The target is a metal-dependent transcriptional regulator from Oscillospiraceae: MKERTARFDGRAPSRLIKNESREDYLESIFLLQRELERPIRSFELSEQMNLSKPSVCRAMNILRDQELVTMDDDYFISLTEKGITEAKRVYAKHCYFKAILMGAGIEEETAENEACRIEHIISDKSFFLLREKYPVGEPIN

The starting binder is a nanobody, numbered sequentially along its chain: QVQLQESGGGLVQAGGSLRLSCAASGSISSNTVRTWYRQAPGKQREWVATMKSDGSTQYASSVEGRFTLSRDNAKNTVYLQMNSLKPEDTAVYYCNLDDWLDVYWGQGTQVTVSS

Backbone model:
Amino acid sequence: MKERTARFDGRAPSRLIKNESREDYLESIFLLQRELERPIRSFELSEQMNLSKPSVCRAMNILRDQELVTMDDDYFISLTEKGITEAKRVYAKHCYFKAILMGAGIEEETAENEACRIEHIISDKSFFLLREKYPVGEPIN
Amino acid sequence: QVQLQESGGGLVQAGGSLRLSCAASGSISSNTVRTWYRQAPGKQREWVATMKSDGSTQYASSVEGRFTLSRDNAKNTVYLQMNSLKPEDTAVYYCNLDDWLDVYWGQGTQVTVSS
Repeated sequence: MKERTARFDGRAPSRLIKNESREDYLESIFLLQRELERPIRSFELSEQMNLSKPSVCRAMNILRDQELVTMDDDYFISLTEKGITEAKRVYAKHCYFKAILMGAGIEEETAENEACRIEHIISDKSFFLLREKYPVGEPIN
Repeated sequence: QVQLQESGGGLVQAGGSLRLSCAASGSISSNTVRTWYRQAPGKQREWVATMKSDGSTQYASSVEGRFTLSRDNAKNTVYLQMNSLKPEDTAVYYCNLDDWLDVYWGQGTQVTVSS
């Protein structure tokens, strides 16, 4: 009988893991689409996220089925209104927590990395209540 | 299975023109996207222009109005006509072909614009 080695290696599809991946995709599409000022190619997204093109293509099909993206006949990707709303929400969390961490004296690279992780853990409700009580830099300007 | 060959680069004075060619050979599907990128020394690769499968074109704002894409489907070749060239256009220009599953690159062609 096989040992339990695969249990920790499985990276089981906890809701957190899948949610983090979805949110990373949406945020990345949002930023790249804004930078390029056009719908984006899956290749461009794969390079931005350092992921394989087949993985990105599979994720785009899933996000399209969830009505978060659309793809044209050449598979150029755009966020839907629902997708933009979700992407902006994730990005707002990122900016808030990065600002808090840097305000506490954390160096920018560490703050960026930690904000990227925190943004996926904190619920929308918790984030909005926290931000209301402890406003920081980005909201002022 | 697809090979791309860029050509047409060279040295030109500011205000001049060049026409780049991106010829594709091998097992080419009828629905492909052809994109030009460029990279100057020490800089990140920059998107320049895209020819979509239906023949429509998109351009980066830095080149719009000066660069024009066209194609010859019989030769599987996309052309980039570059007019009113500036020293800032100096870079290696890379052609890229996307057939959905795979992305293919040419080896690049140098464009140098002297003042």

Every structure here is computed, and every gain, loss or tie in binding is a prediction rather than a measurement.

In the first round, does glutamine in place of the binder's Ser53, in CDR2, push predicted affinity up or down? Down. The serine hydrogen-bonds to Asp74, in a loop of the target, through both backbone and side-chain interactions. With glutamine, the complex cannot be modelled with confidence. Glutamine can also donate hydrogen bonds, but its longer reach may put the donor in the wrong place. The starting sequence remains the best design so far.

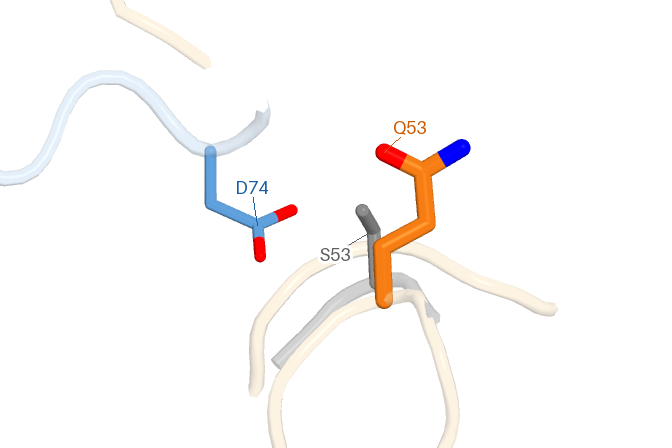
Glutamine in place of Ser53 is shown with the target's Asp74, with the old side chain in gray, the new one in orange and the target in blue. Throughout, dashed lines are the polar contacts of just the one model drawn; the text counts only contacts that most of the models share.

With tyrosine in place of the binder's Lys52, also in CDR2, is modelled binding tightened or loosened? Loosened, by the look of it. The lysine forms a salt bridge with the target's Asp72 and rests against Asp74 and Phe76. The variant docks differently, with its tyrosine against the target's Lys125 and Phe128. Losing the positive charge may release the nanobody from its original site, and the mutation is dropped.

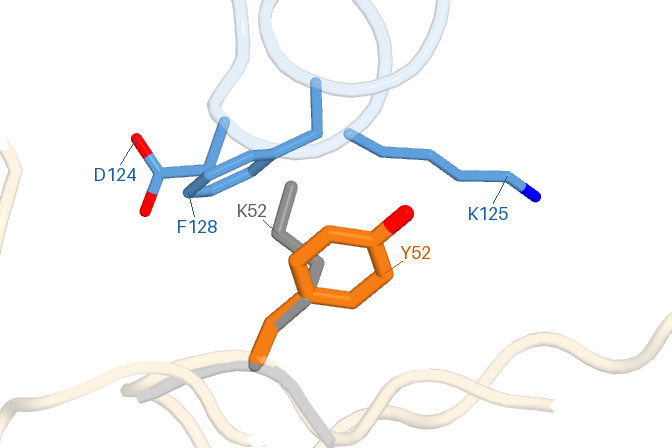
Tyrosine in place of Lys52 is shown with the target's Asp124, Lys125 and Phe128, the old binder overlaid on the new pose.

What's the verdict on alanine in place of the binder's Lys52? Very unfavourable, with much weaker binding predicted. No reliable binding arrangement emerges. Alanine's methyl group offers neither a charge for the target's Asp72 nor a long hydrocarbon stretch to lie against Phe76, and either loss could contribute. Lysine stays.

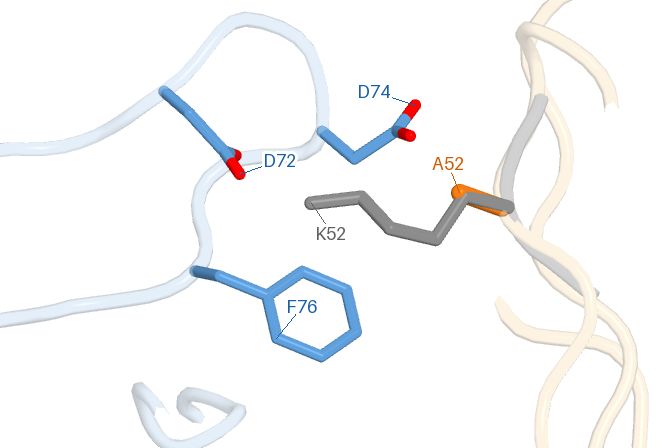
Alanine in place of Lys52 is overlaid on the earlier design's pose, with the target's Asp72, Asp74 and Phe76.

Is the variant with tyrosine in place of the binder's Ser53 expected to bind worse than the best design so far? Yes, far worse. Serine's hydrogen bonding to the target's Asp74 gives way to an uncertain placement of the nanobody. Tyrosine retains a hydroxyl but carries it at the far end of a rigid ring, so having the same chemical group is apparently not enough. Serine is kept.

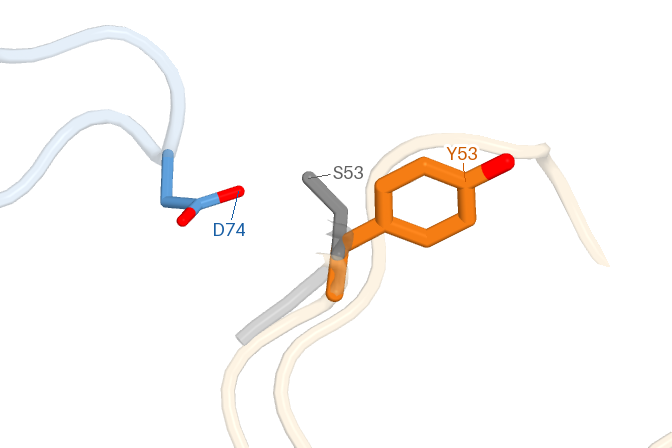
Tyrosine in place of Ser53 is shown with the target's Asp74.

Which way does proline in place of the binder's Asp54, in CDR2, move computed affinity? Down. The aspartate only grazes the target's Asp74, so the contacts do not explain the decline, and the variant yields no dependable structure of the complex. Proline restricts the backbone and lacks an amide hydrogen, which might disturb the loop carrying Lys52 and Ser53. It is not carried forward.

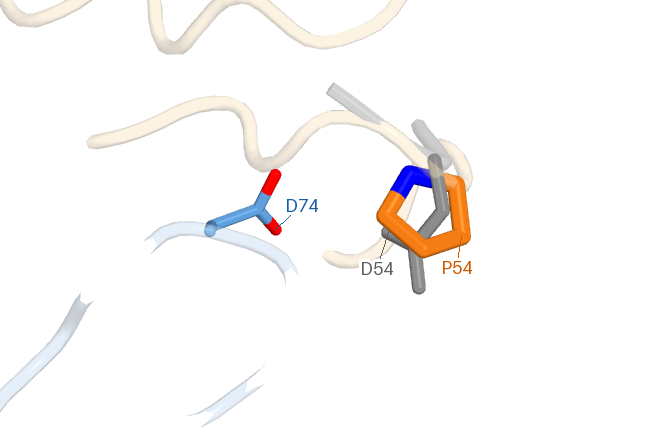
Proline in place of Asp54 is shown with the target's Asp74.

Does asparagine in place of the binder's Ser53 tighten or loosen the predicted grip on the target? It seems to loosen it. Asparagine is fairly small and polar, yet the model cannot settle on how this variant sits. Its amide is bulkier than a hydroxyl and bonds at different angles, which may not suit the geometry serine has with the target's Asp74. The starting design still leads.

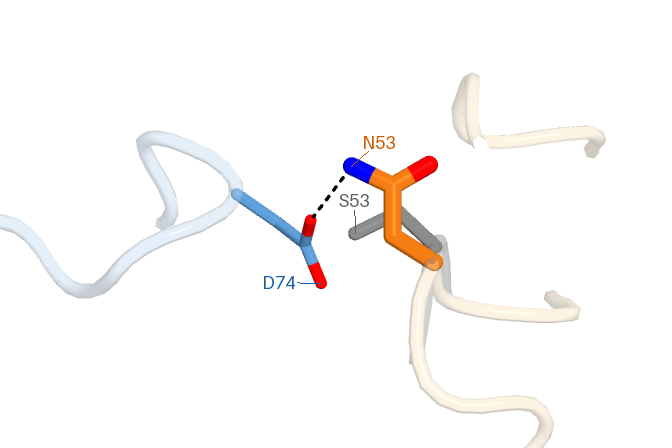
Asparagine in place of Ser53 is shown with the target's Asp74.

How does glutamine in place of the binder's Asp98, in CDR3, fare? Very poorly: binding is predicted to be much weaker. The aspartate lies against Arg41, in a target loop, and forms salt bridges with both that arginine and Lys53, in a target helix. The glutamine variant has no trustworthy docked structure. A neutral amide cannot balance these positive charges, the likely cause, although its extra length may also matter. Aspartate stays.

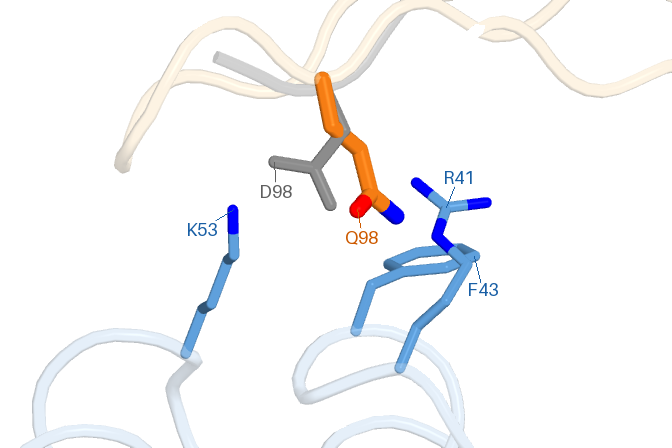
Glutamine in place of Asp98 is overlaid on the earlier design's pose, with the target's Arg41, Phe43 and Lys53.

With tryptophan in place of the binder's Asp102, in CDR3, is computed binding worse than for the best design so far? No, they're comparable. The aspartate merely brushes the target's Lys53, and the tryptophan does no more. When a small acid and a large aromatic ring serve about equally well, the position probably lies at the fringe of the interface. The mutation is not kept.

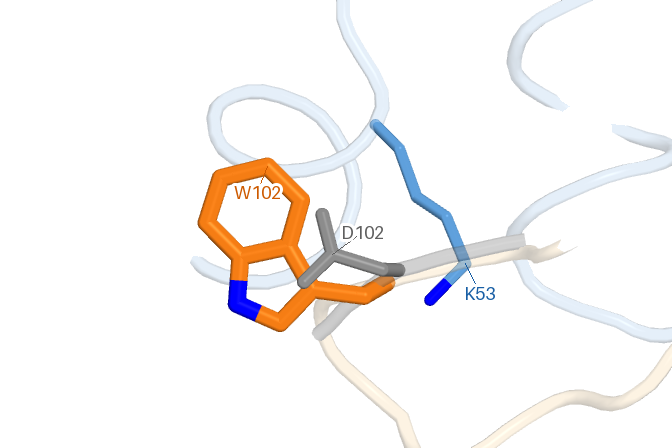
Tryptophan in place of Asp102 is shown with the target's Lys53.

Would you expect glutamine in place of the binder's Lys52 to raise or lower affinity? The prediction is a steep fall. The nanobody can no longer be positioned with any certainty. Glutamine preserves some of lysine's length and polarity but cannot form a salt bridge with the target's Asp72. Taken with tyrosine and alanine, this points to positive charge as an important feature, and lysine remains.

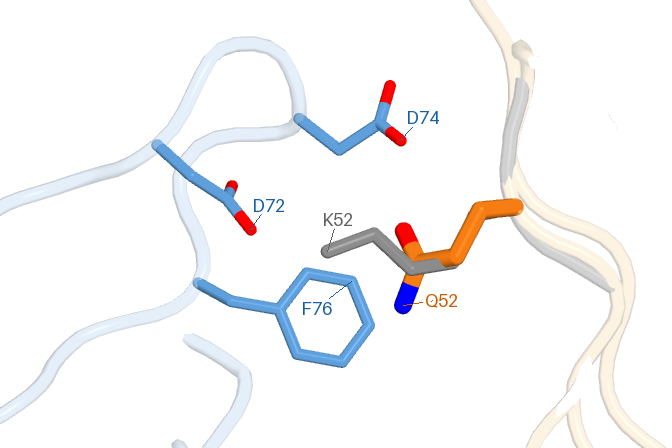
Glutamine in place of Lys52 is overlaid on the earlier design's pose, with the target's Asp72, Asp74 and Phe76.

With arginine in place of the binder's Ser53, is the modelled complex tighter or looser? Looser, it appears. A positive side chain could in principle pair with the target's Asp74, but no convincing arrangement takes the place of serine's hydrogen bonding. As with the other larger replacements, fit seems to be the difficulty, and a complementary charge does not make up for it. Serine stays.

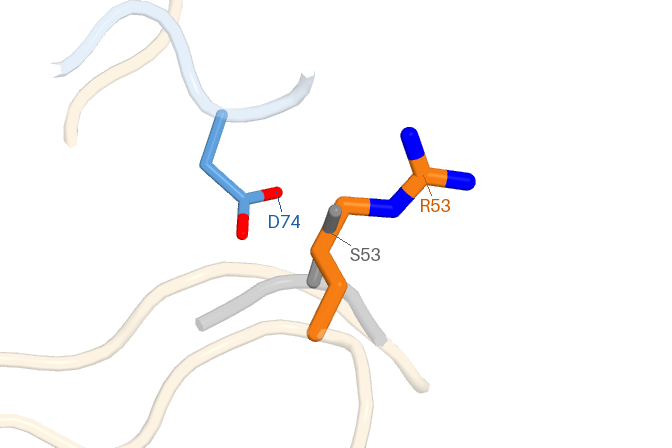
Arginine in place of Ser53 is shown with the target's Asp74.

What's the verdict on glycine in place of the binder's Ser53? Strongly unfavourable, with far weaker binding expected. Again the docking is uncertain, and here excess bulk cannot be the reason. Glycine removes the hydroxyl available to the target's Asp74 and may make the loop more flexible. Together, the variants suggest that this position needs a hydrogen-bond donor held close to the backbone. The starting design is retained.

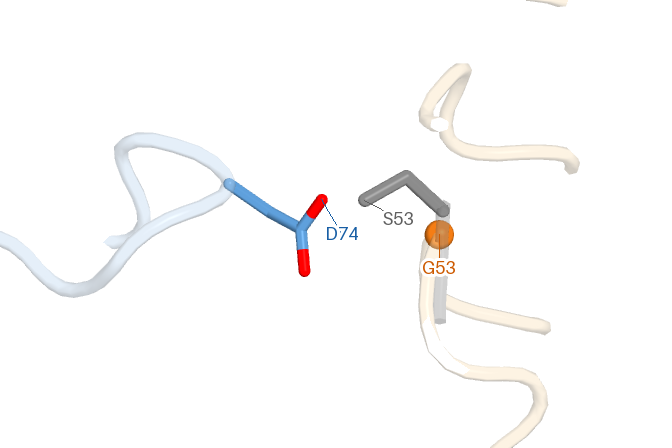
Glycine in place of Ser53 is shown with the target's Asp74.

Is the variant with threonine in place of the binder's Val103, in CDR3, a poorer predicted binder than the best design so far? No, it's better. Valine packs against the target's Phe43 and Lys53. Threonine, similar in shape, stays against Phe43 and hydrogen-bonds to Lys53, so its methyl and hydroxyl plausibly suit this partly nonpolar, partly charged spot.

Other contacts shift too, so the new bond may not be the whole explanation. The binder's Val33 now meets the target's Arg41, and its Asn96 and Asp98 meet Phe43. Meanwhile, its Tyr37 and Asn96 lose their hydrogen bonds to Arg41, and its Lys52 no longer rests on Asp74. The Thr103 variant becomes the best design so far.

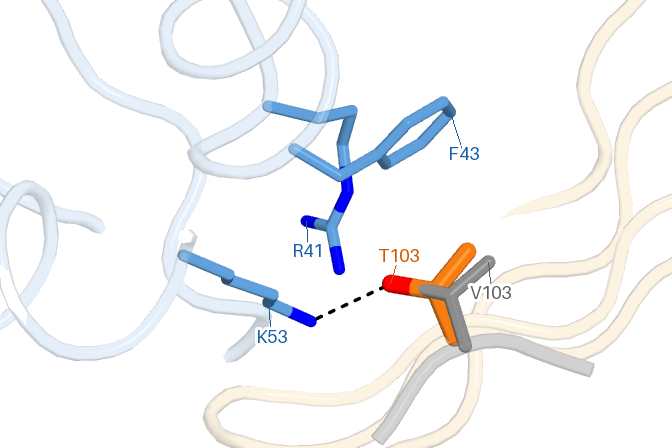
Threonine in place of Val103 is shown with the target's Arg41, Phe43 and Lys53.

With Thr103 present, does alanine in place of the binder's Lys52 send predicted affinity up or down? Down, by a wide margin. In this background the lysine still pairs with the target's Asp72 and lies against Phe76, and without it the model again finds no credible complex. The gain in CDR3 evidently cannot compensate for that loss in CDR2. The design keeps Lys52 and Thr103.

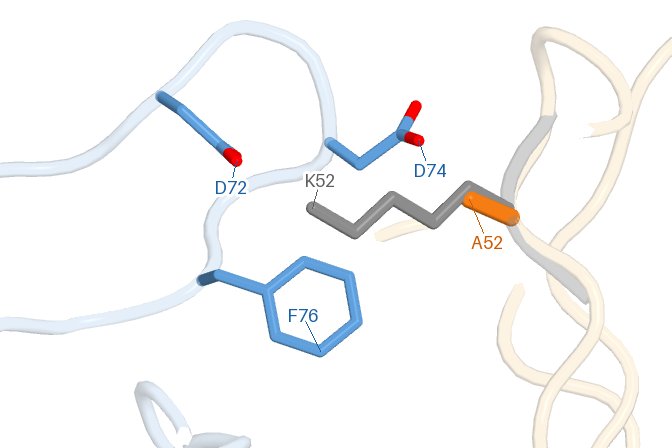
Alanine in place of Lys52 in the Thr103 design is overlaid on the earlier pose, with the target's Asp72, Asp74 and Phe76.

With methionine in place of the binder's Gln58, in CDR2, is computed binding tightened or loosened? Tightened, by the look of it. Glutamine lies against Arg38, in a target loop. Methionine keeps that contact and also reaches Phe76, on a target strand. Its flexible, nonpolar side chain probably suits the aromatic ring and the arginine's hydrocarbon stem better than an amide does. Met58 joins Thr103 in the best design so far.

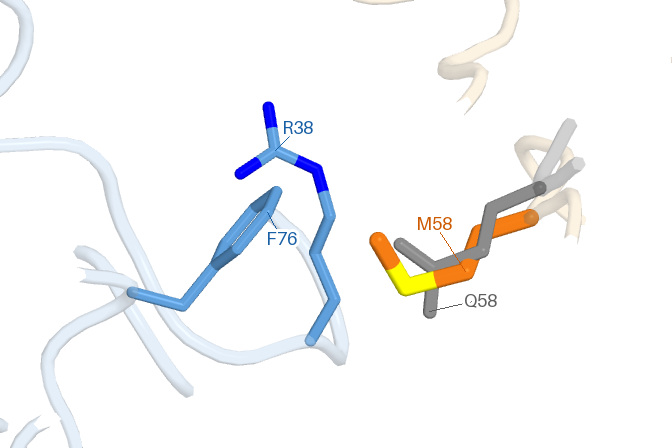
Methionine in place of Gln58 is shown with the target's Arg38 and Phe76.

How does glutamine in place of the binder's Asp102 fare in this round? It's neutral, with predicted binding essentially unchanged. Both side chains make only glancing contact with the target's Lys53. As with tryptophan, removing the negative charge makes little difference, which suggests that being near a lysine counts for little without close contact. Asp102 is left as it is.

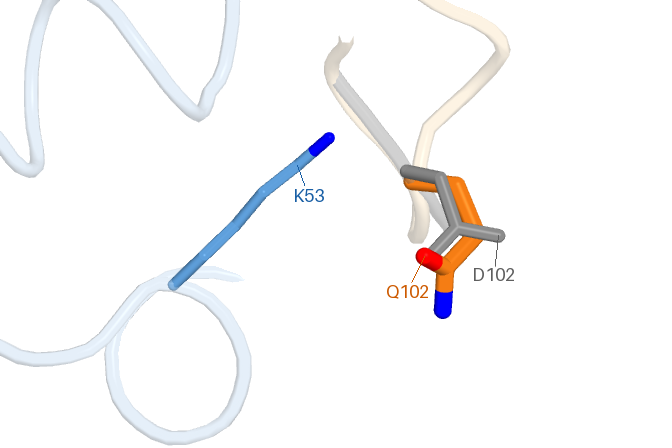
Glutamine in place of Asp102 is shown with the target's Lys53.

The best design overall carries threonine in place of Val103 and methionine in place of Gln58. Its interface is modelled with confidence, and it is predicted to bind far better than the starting nanobody: QVQLQESGGGLVQAGGSLRLSCAASGSISSNTVRTWYRQAPGKQREWVATMKSDGSTMYASSVEGRFTLSRDNAKNTVYLQMNSLKPEDTAVYYCNLDDWLDTYWGQGTQVTVSS

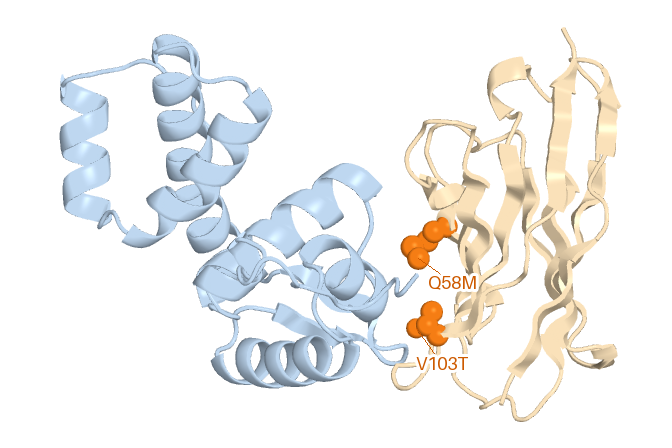
The final complex is shown with the target in pale blue, the binder in pale orange and the side chains that differ from the start as orange spheres.

For this target, the predictions favour a binder that matches charged residues closely and packs against the aromatic rings beside them. In CDR2, that means positively charged Lys52 for the target's Asp72, the compact hydroxyl of Ser53 for Asp74, and nonpolar Met58 across Arg38 and Phe76. In CDR3, it means negatively charged Asp98 for the target's Arg41 and Lys53, and Thr103 to touch Phe43 while hydrogen-bonding to Lys53.

Other binder residues support the modelled interface, though no round tests them. Trp100 lies against the target's Ser42, Cys57, Met71 and Tyr75, and Val33 against Arg41, Asp74 and Phe76. The binder's Tyr37, Asn96 and Trp105 gather around the target's Phe43, with Tyr37 also hydrogen-bonding to Glu44. Its Arg45 pairs with the target's Glu47, and its Trp47 meets Arg38.

The predictions argue against removing the charge at binder positions 52 or 98, enlarging or removing the side chain at 53, and putting proline at 54. Position 102 tolerates both replacements tried but gains nothing from them. What the predictions reward are modest changes that preserve existing packing and add a suitable contact beside it.